# Binder swaps against a Bacillaceae phage integrase N-terminal SAM-like domain-containing protein

Target sequence: MKRTRFLTKDEQQKLNSVDKKVHYVTDWTSAMEMFLKDCEIRGLRESTSFYYVKETRMIFRYWEEQELDISPDQLTSVHITDLILYMKNKKELSPSSINIRLRAFKTVLKWLYDNKKVPINAGDGVKRRNCSMRMR

Starting minibinder: EELKDFLEGAIALLRDPDLSPEDKADVAADVIEAFFGDDGEDYNFDDEESRELLSEIERYFEENRSELSDSDISELASTMISILEDFLKELEQ

All structures and binding effects described here are inferred by computation, not observed in experiments.

## Alanine 29 to isoleucine, aspartate 30 to serine

Given these swaps in its second helix, the binder is predicted to bind far worse than the starting design, which remains the reference. Binder Asp30 forms a salt bridge with target Arg128 and a hydrogen bond with Asn99. The short, neutral serine loses both, a plausible cause, while Ile29, like the alanine, only grazes Arg128. The binder also shifts, and its Glu2 leaves target Leu93 and Arg101.

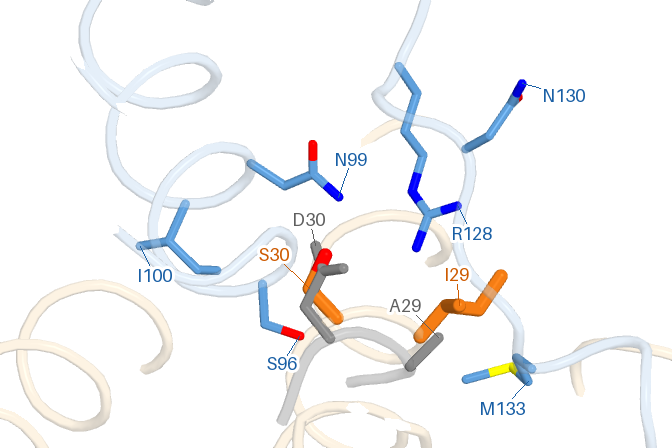
Binder Ile29 and Ser30 near target Ser96, Asn99, Ile100 and Arg128, with old side chains gray, new ones orange and target residues blue. Each close-up shows one of several predicted models, with close polar atoms joined by dashes; the description keeps to bonds found in a majority of the models.

## Aspartate 5 to asparagine, alanine 29 to glycine

Note on Asn5 with Gly29: predicted binding goes up, and this mutant becomes the reference. In the binder's first helix, Asp5 pairs with target Lys54 and Arg101 but lies near the negative Glu55. Neutral asparagine hydrogen-bonds to both Lys54 and Glu55, which may suit this patch of mixed charge. Gly29 makes no steady contact, and binder Val27 now meets target Ile100. Neither swap is tested alone.

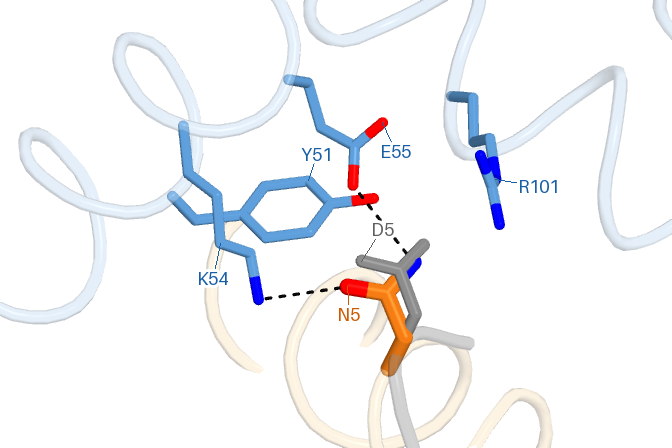
Binder aspartate 5 to asparagine, with target Tyr51, Lys54, Glu55 and Arg101.

## Phenylalanine 6 to arginine, leucine 13 to phenylalanine

The Arg6/Phe13 mutant is annotated as strongly affinity-lowering in prediction. In the reference, both first-helix residues lie against target Ile100, with Phe6 also covering Ser96 and Ser97, and Leu13 meeting Tyr52 and Arg103. The mutant cannot be placed reliably, so its contacts are unknown. Added charge or bulk may disrupt this snug patch.

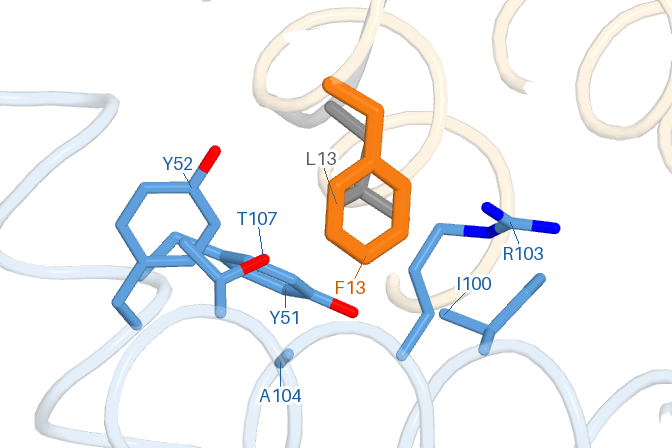
Binder leucine 13 to phenylalanine, with target Tyr52, Ile100 and Arg103.

## Arginine 15 to alanine, aspartate 38 to glutamate

With these loop swaps, the binder is expected to bind better, and both carry into the new reference. Binder Arg15 sits against target Arg45, positive beside positive. Alanine keeps the contact without the repulsion, and Glu85 in the binder's fourth helix gains a salt bridge to Arg45. Position 38 has no lasting contact either way, making position 15 the likelier contributor.

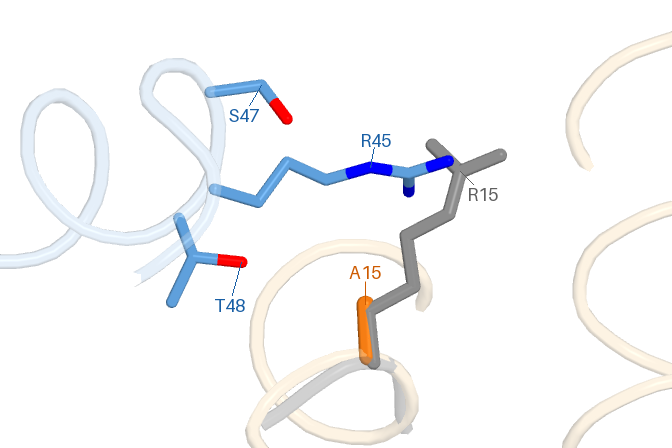
Binder arginine 15 to alanine, with target Arg45, Ser47 and Thr48.

## Alanine 12 to glycine, alanine 15 to glutamate

Note on Gly12 with Glu15: computed binding goes down, so the reference stands. Glu15 gains a salt bridge to target Arg45 and a hydrogen bond to Thr48. Gly12, in the first helix, keeps its backbone hydrogen bond to Thr48 but lacks the methyl group that rests against Thr48 and Tyr51. That loss, together with glycine's tendency to loosen helices, may outweigh the gains.

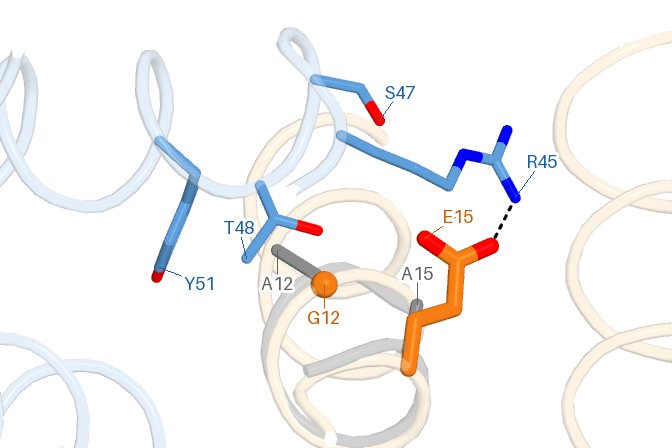
Binder Gly12 and Glu15, with target Arg45, Thr48 and Tyr51.

## Alanine 10 to arginine, aspartate 16 to serine

The Arg10/Ser16 mutant is predicted to lower affinity sharply, and it yields no trustworthy binding arrangement. In the reference, loop residue Asp16 nestles against target Leu44, Thr48 and Tyr52, hydrogen-bonding to the tyrosine, while first-helix Ala10 brushes Ile100. Serine may be too short, or arginine too large.

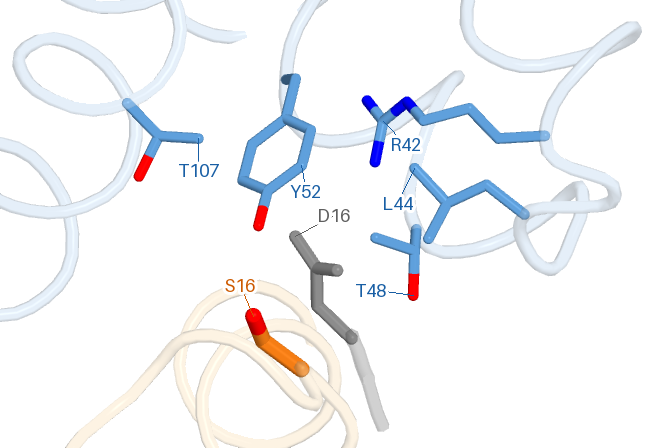
Binder aspartate 16 to serine, overlaid on the reference pose, with target Leu44, Thr48 and Tyr52.

## Phenylalanine 6 to leucine, aspartate 26 to glutamine

If the binder takes these swaps, it is predicted to bind much worse. Leu6 retains target Ser96 but loses the ring's contacts with Ser97 and Ile100. In the second helix, Gln26 still lies against target Arg128 but cannot form the aspartate's salt bridge to Arg103. Either loss could matter.

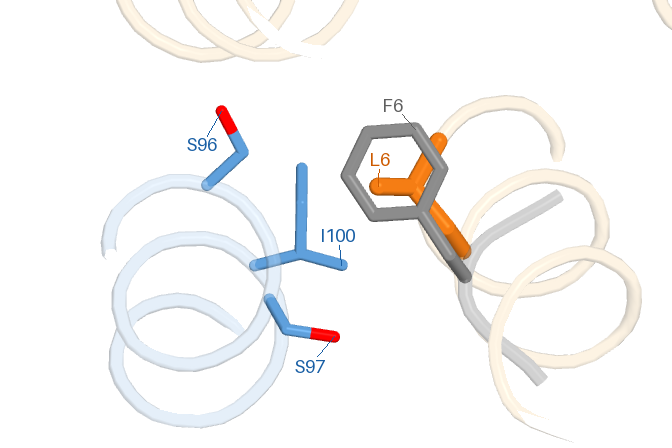
Binder phenylalanine 6 to leucine, with target Ser96, Ser97 and Ile100.

## Aspartate 26 to glutamine, glutamate 33 to asparagine

Note on Gln26 with Asn33: modelled binding falls steeply. Gln26 hydrogen-bonds to target Arg103 and has a backbone hydrogen bond with Arg128, but the salt bridge is gone. Asn33 exchanges a glancing contact with target Ser96 for one with Cys131. Both swaps remove negative charge from the second helix, probably a poor match for the nearby target arginines.

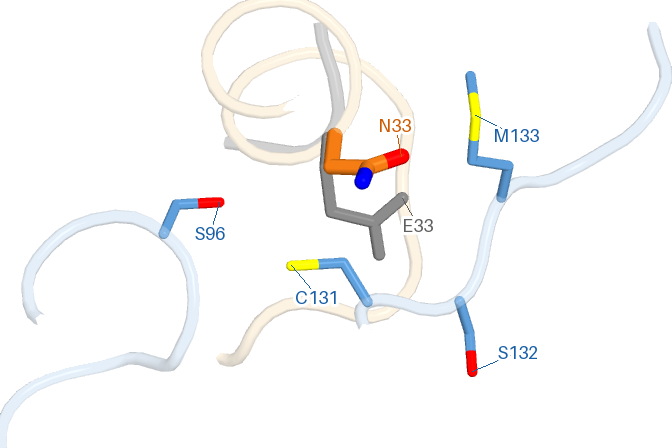
Binder glutamate 33 to asparagine, with target Ser96 and Cys131.

## Phenylalanine 6 to leucine, valine 31 to alanine

The Leu6/Ala31 mutant is annotated as affinity-lowering in the model. Leu6 touches target Ser96 and Ser97 but again misses Ile100, suggesting that the ring's reach matters. Position 31, in the second helix, has no persistent target contact, though a smaller residue could affect the binder's own fold.

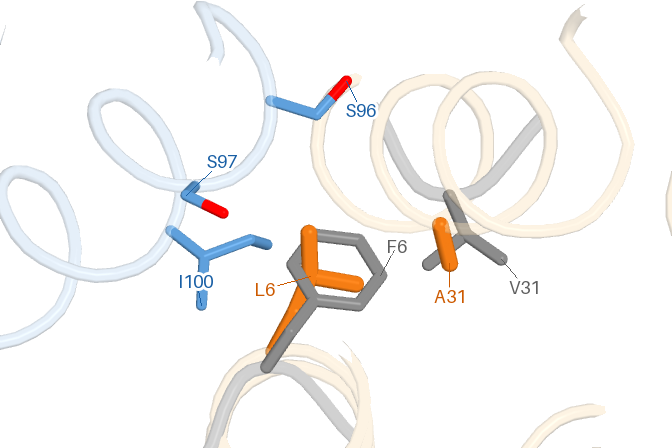
Binder Leu6 and Ala31, with target Ser96, Ser97 and Ile100.

## Aspartate 18 to glutamate, glutamate 38 to lysine

Given these loop swaps, the binder is expected to bind worse. Glu18 still touches target Arg42 but loses the salt bridge made by Asp18. The charge is unchanged, so the longer side chain may position it poorly. Lys38 makes no steady contact, but reverses a charge on a binder facing many arginines.

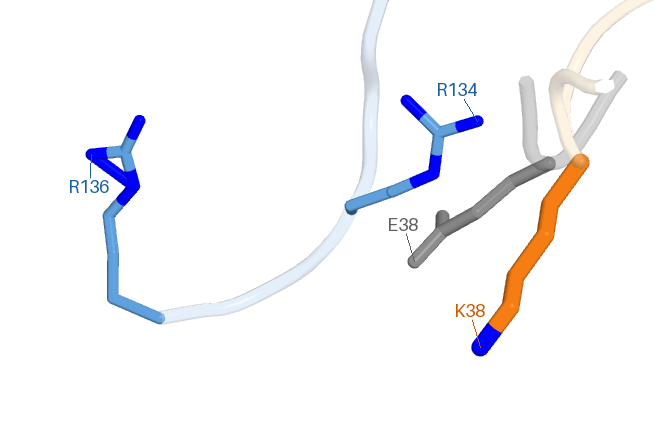
Binder glutamate 38 to lysine, with target Arg134 and Arg136.

## Asparagine 5 to aspartate, arginine 65 to tyrosine

Note on Asp5 with Tyr65: predicted binding goes down. Asp5 recovers its salt bridges to target Lys54 and Arg101, along with its unfavorable closeness to Glu55. Tyr65 removes a positive charge in the third helix near target Arg128, without forming a stable contact. The result fits a preference for Asn5, although the tyrosine may contribute.

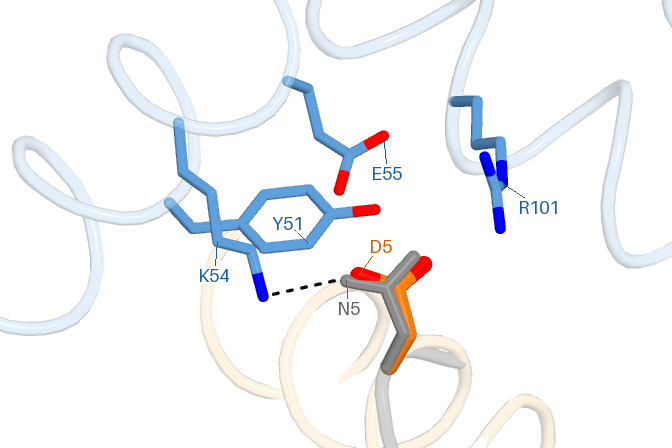
Binder asparagine 5 to aspartate, with target Lys54, Glu55 and Arg101.

## Alanine 15 to glutamine, alanine 34 to glycine

The Gln15/Gly34 mutant is predicted to roughly preserve affinity, and the reference is retained. Gln15 stays against target Arg45 and adds a hydrogen bond to Ser47, while second-helix position 34 skims Ser96 as before. Offsetting losses are possible: binder Glu85 no longer pairs with Arg45, and binder Asp30 loses its backbone hydrogen bond with Ser96.

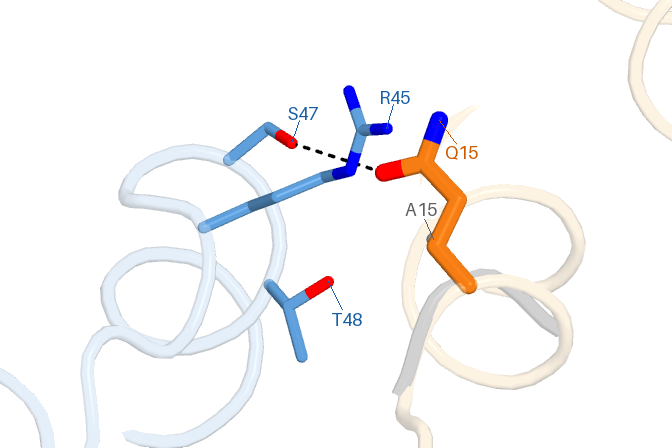
Binder alanine 15 to glutamine, with target Arg45, Ser47 and Thr48.

## Aspartate 26 to glutamine, alanine 34 to glycine

With these swaps, the binder is expected to bind far worse. Gly34 gains a backbone hydrogen bond with target Ser96, while Gln26 offers target Arg103 a hydrogen bond in place of a salt bridge. Gly34 is tolerated alongside Gln15, whereas Gln26 fares badly with each partner so far, pointing to the lost charge.

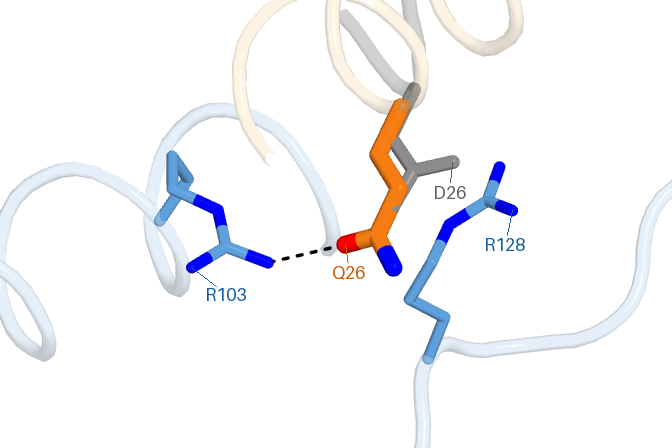
Binder aspartate 26 to glutamine, with target Arg103 and Arg128.

## Alanine 10 to lysine, alanine 12 to leucine

Note on Lys10 with Leu12: computed binding drops greatly, and no dependable complex emerges. In the reference, Ala12 fits against target Thr48 and Tyr51, and Ala10 lies at the edge of Ile100. Larger side chains may hold the first helix away from the target.

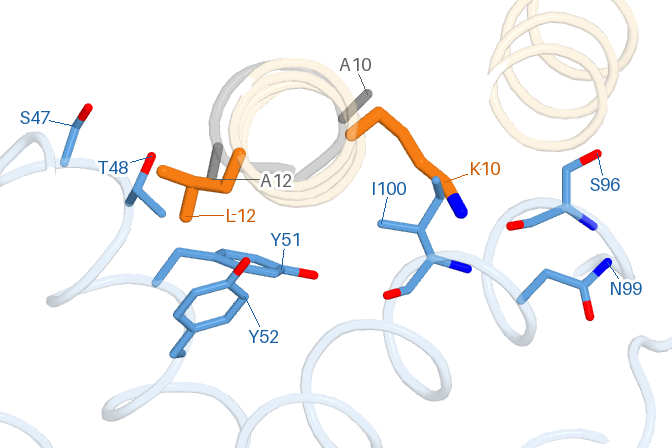
Binder Lys10 and Leu12, overlaid on the reference pose, with target Thr48, Tyr51 and Ile100.

## Phenylalanine 6 to threonine, aspartate 39 to serine

The Thr6/Ser39 mutant is annotated as lowering predicted affinity. The small threonine only grazes target Ser96, Ser97 and Ile100, and loop residue 39 loses a faint contact with Pro95. Binder Glu2 trades target Arg101 for Ser94 and Ser97, and binder Asn5 loses its hydrogen bond to Lys54. This suggests that Phe6 helps seat the first helix.

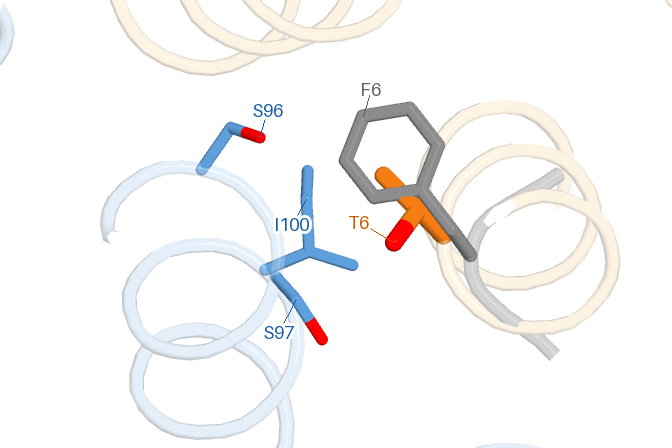
Binder phenylalanine 6 to threonine, with target Ser96, Ser97 and Ile100.

## Aspartate 18 to glutamine, leucine 19 to tryptophan

If the binder takes these loop swaps, it is predicted to bind much worse. Where Leu19 only brushes target Arg103 and Thr107, tryptophan presses against them and hydrogen-bonds to Tyr52. Neutral Gln18, however, loses the salt bridge to target Arg42. That loss, or strain from the bulky ring, may outweigh the added contact.

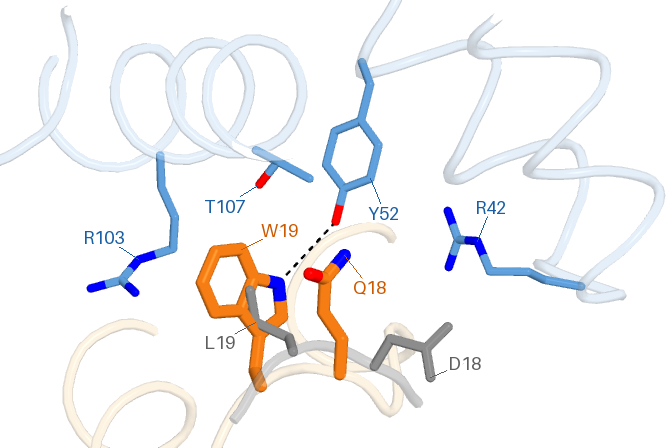
Binder Gln18 and Trp19, with target Arg42, Tyr52, Arg103 and Thr107.

## Aspartate 26 to valine, valine 27 to phenylalanine

Note on Val26 with Phe27: modelled binding falls sharply, and the binder's placement is too uncertain to assign contacts. Valine cannot replace the salt bridge from Asp26 to target Arg103, and phenylalanine may crowd target Ile100, which Val27 already touches.

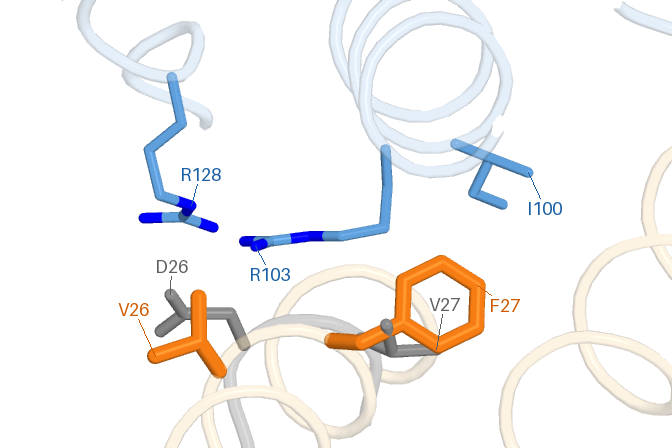
Binder Val26 and Phe27, with target Ile100, Arg103 and Arg128.

## The best design and what the target favors

The best design carries aspartate 5 to asparagine, arginine 15 to alanine, alanine 29 to glycine and aspartate 38 to glutamate. It is predicted to bind better than the start, with a confidently modelled interface.

Final sequence: EELKNFLEGAIALLADPDLSPEDKADVAGDVIEAFFGEDGEDYNFDDEESRELLSEIERYFEENRSELSDSDISELASTMISILEDFLKELEQ

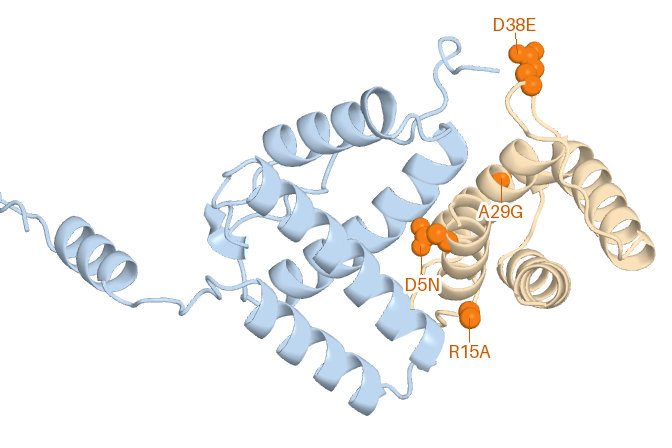
The final complex, with the target pale blue, the binder pale orange and side chains that differ from the start as orange spheres.

Because the swaps come in pairs, preferences at single positions are inferences. The predictions favor a close nonpolar fit around target Ile100, supplied by an aromatic binder Phe6 with Leu13 and Val27. They also favor a small Ala12 against target Thr48 and Tyr51, and Asp16 hydrogen-bonded to target Tyr52.

Around this patch, they favor acidic binder residues facing target arginines: Asp18 for Arg42, Asp23 and Asp26 for Arg103, and Asp30 for Arg128. A neutral amide appears to suit binder position 5, where target Lys54 and Glu55 meet, and either alanine or glutamine appears to suit position 15 beside target Arg45.

The predictions disfavor neutralizing binder Asp18, Asp26 or Asp30, lengthening Asp18, shrinking Phe6 or Ala12, adding bulk at positions 10, 12, 13 or 27, and placing positive charge at position 15.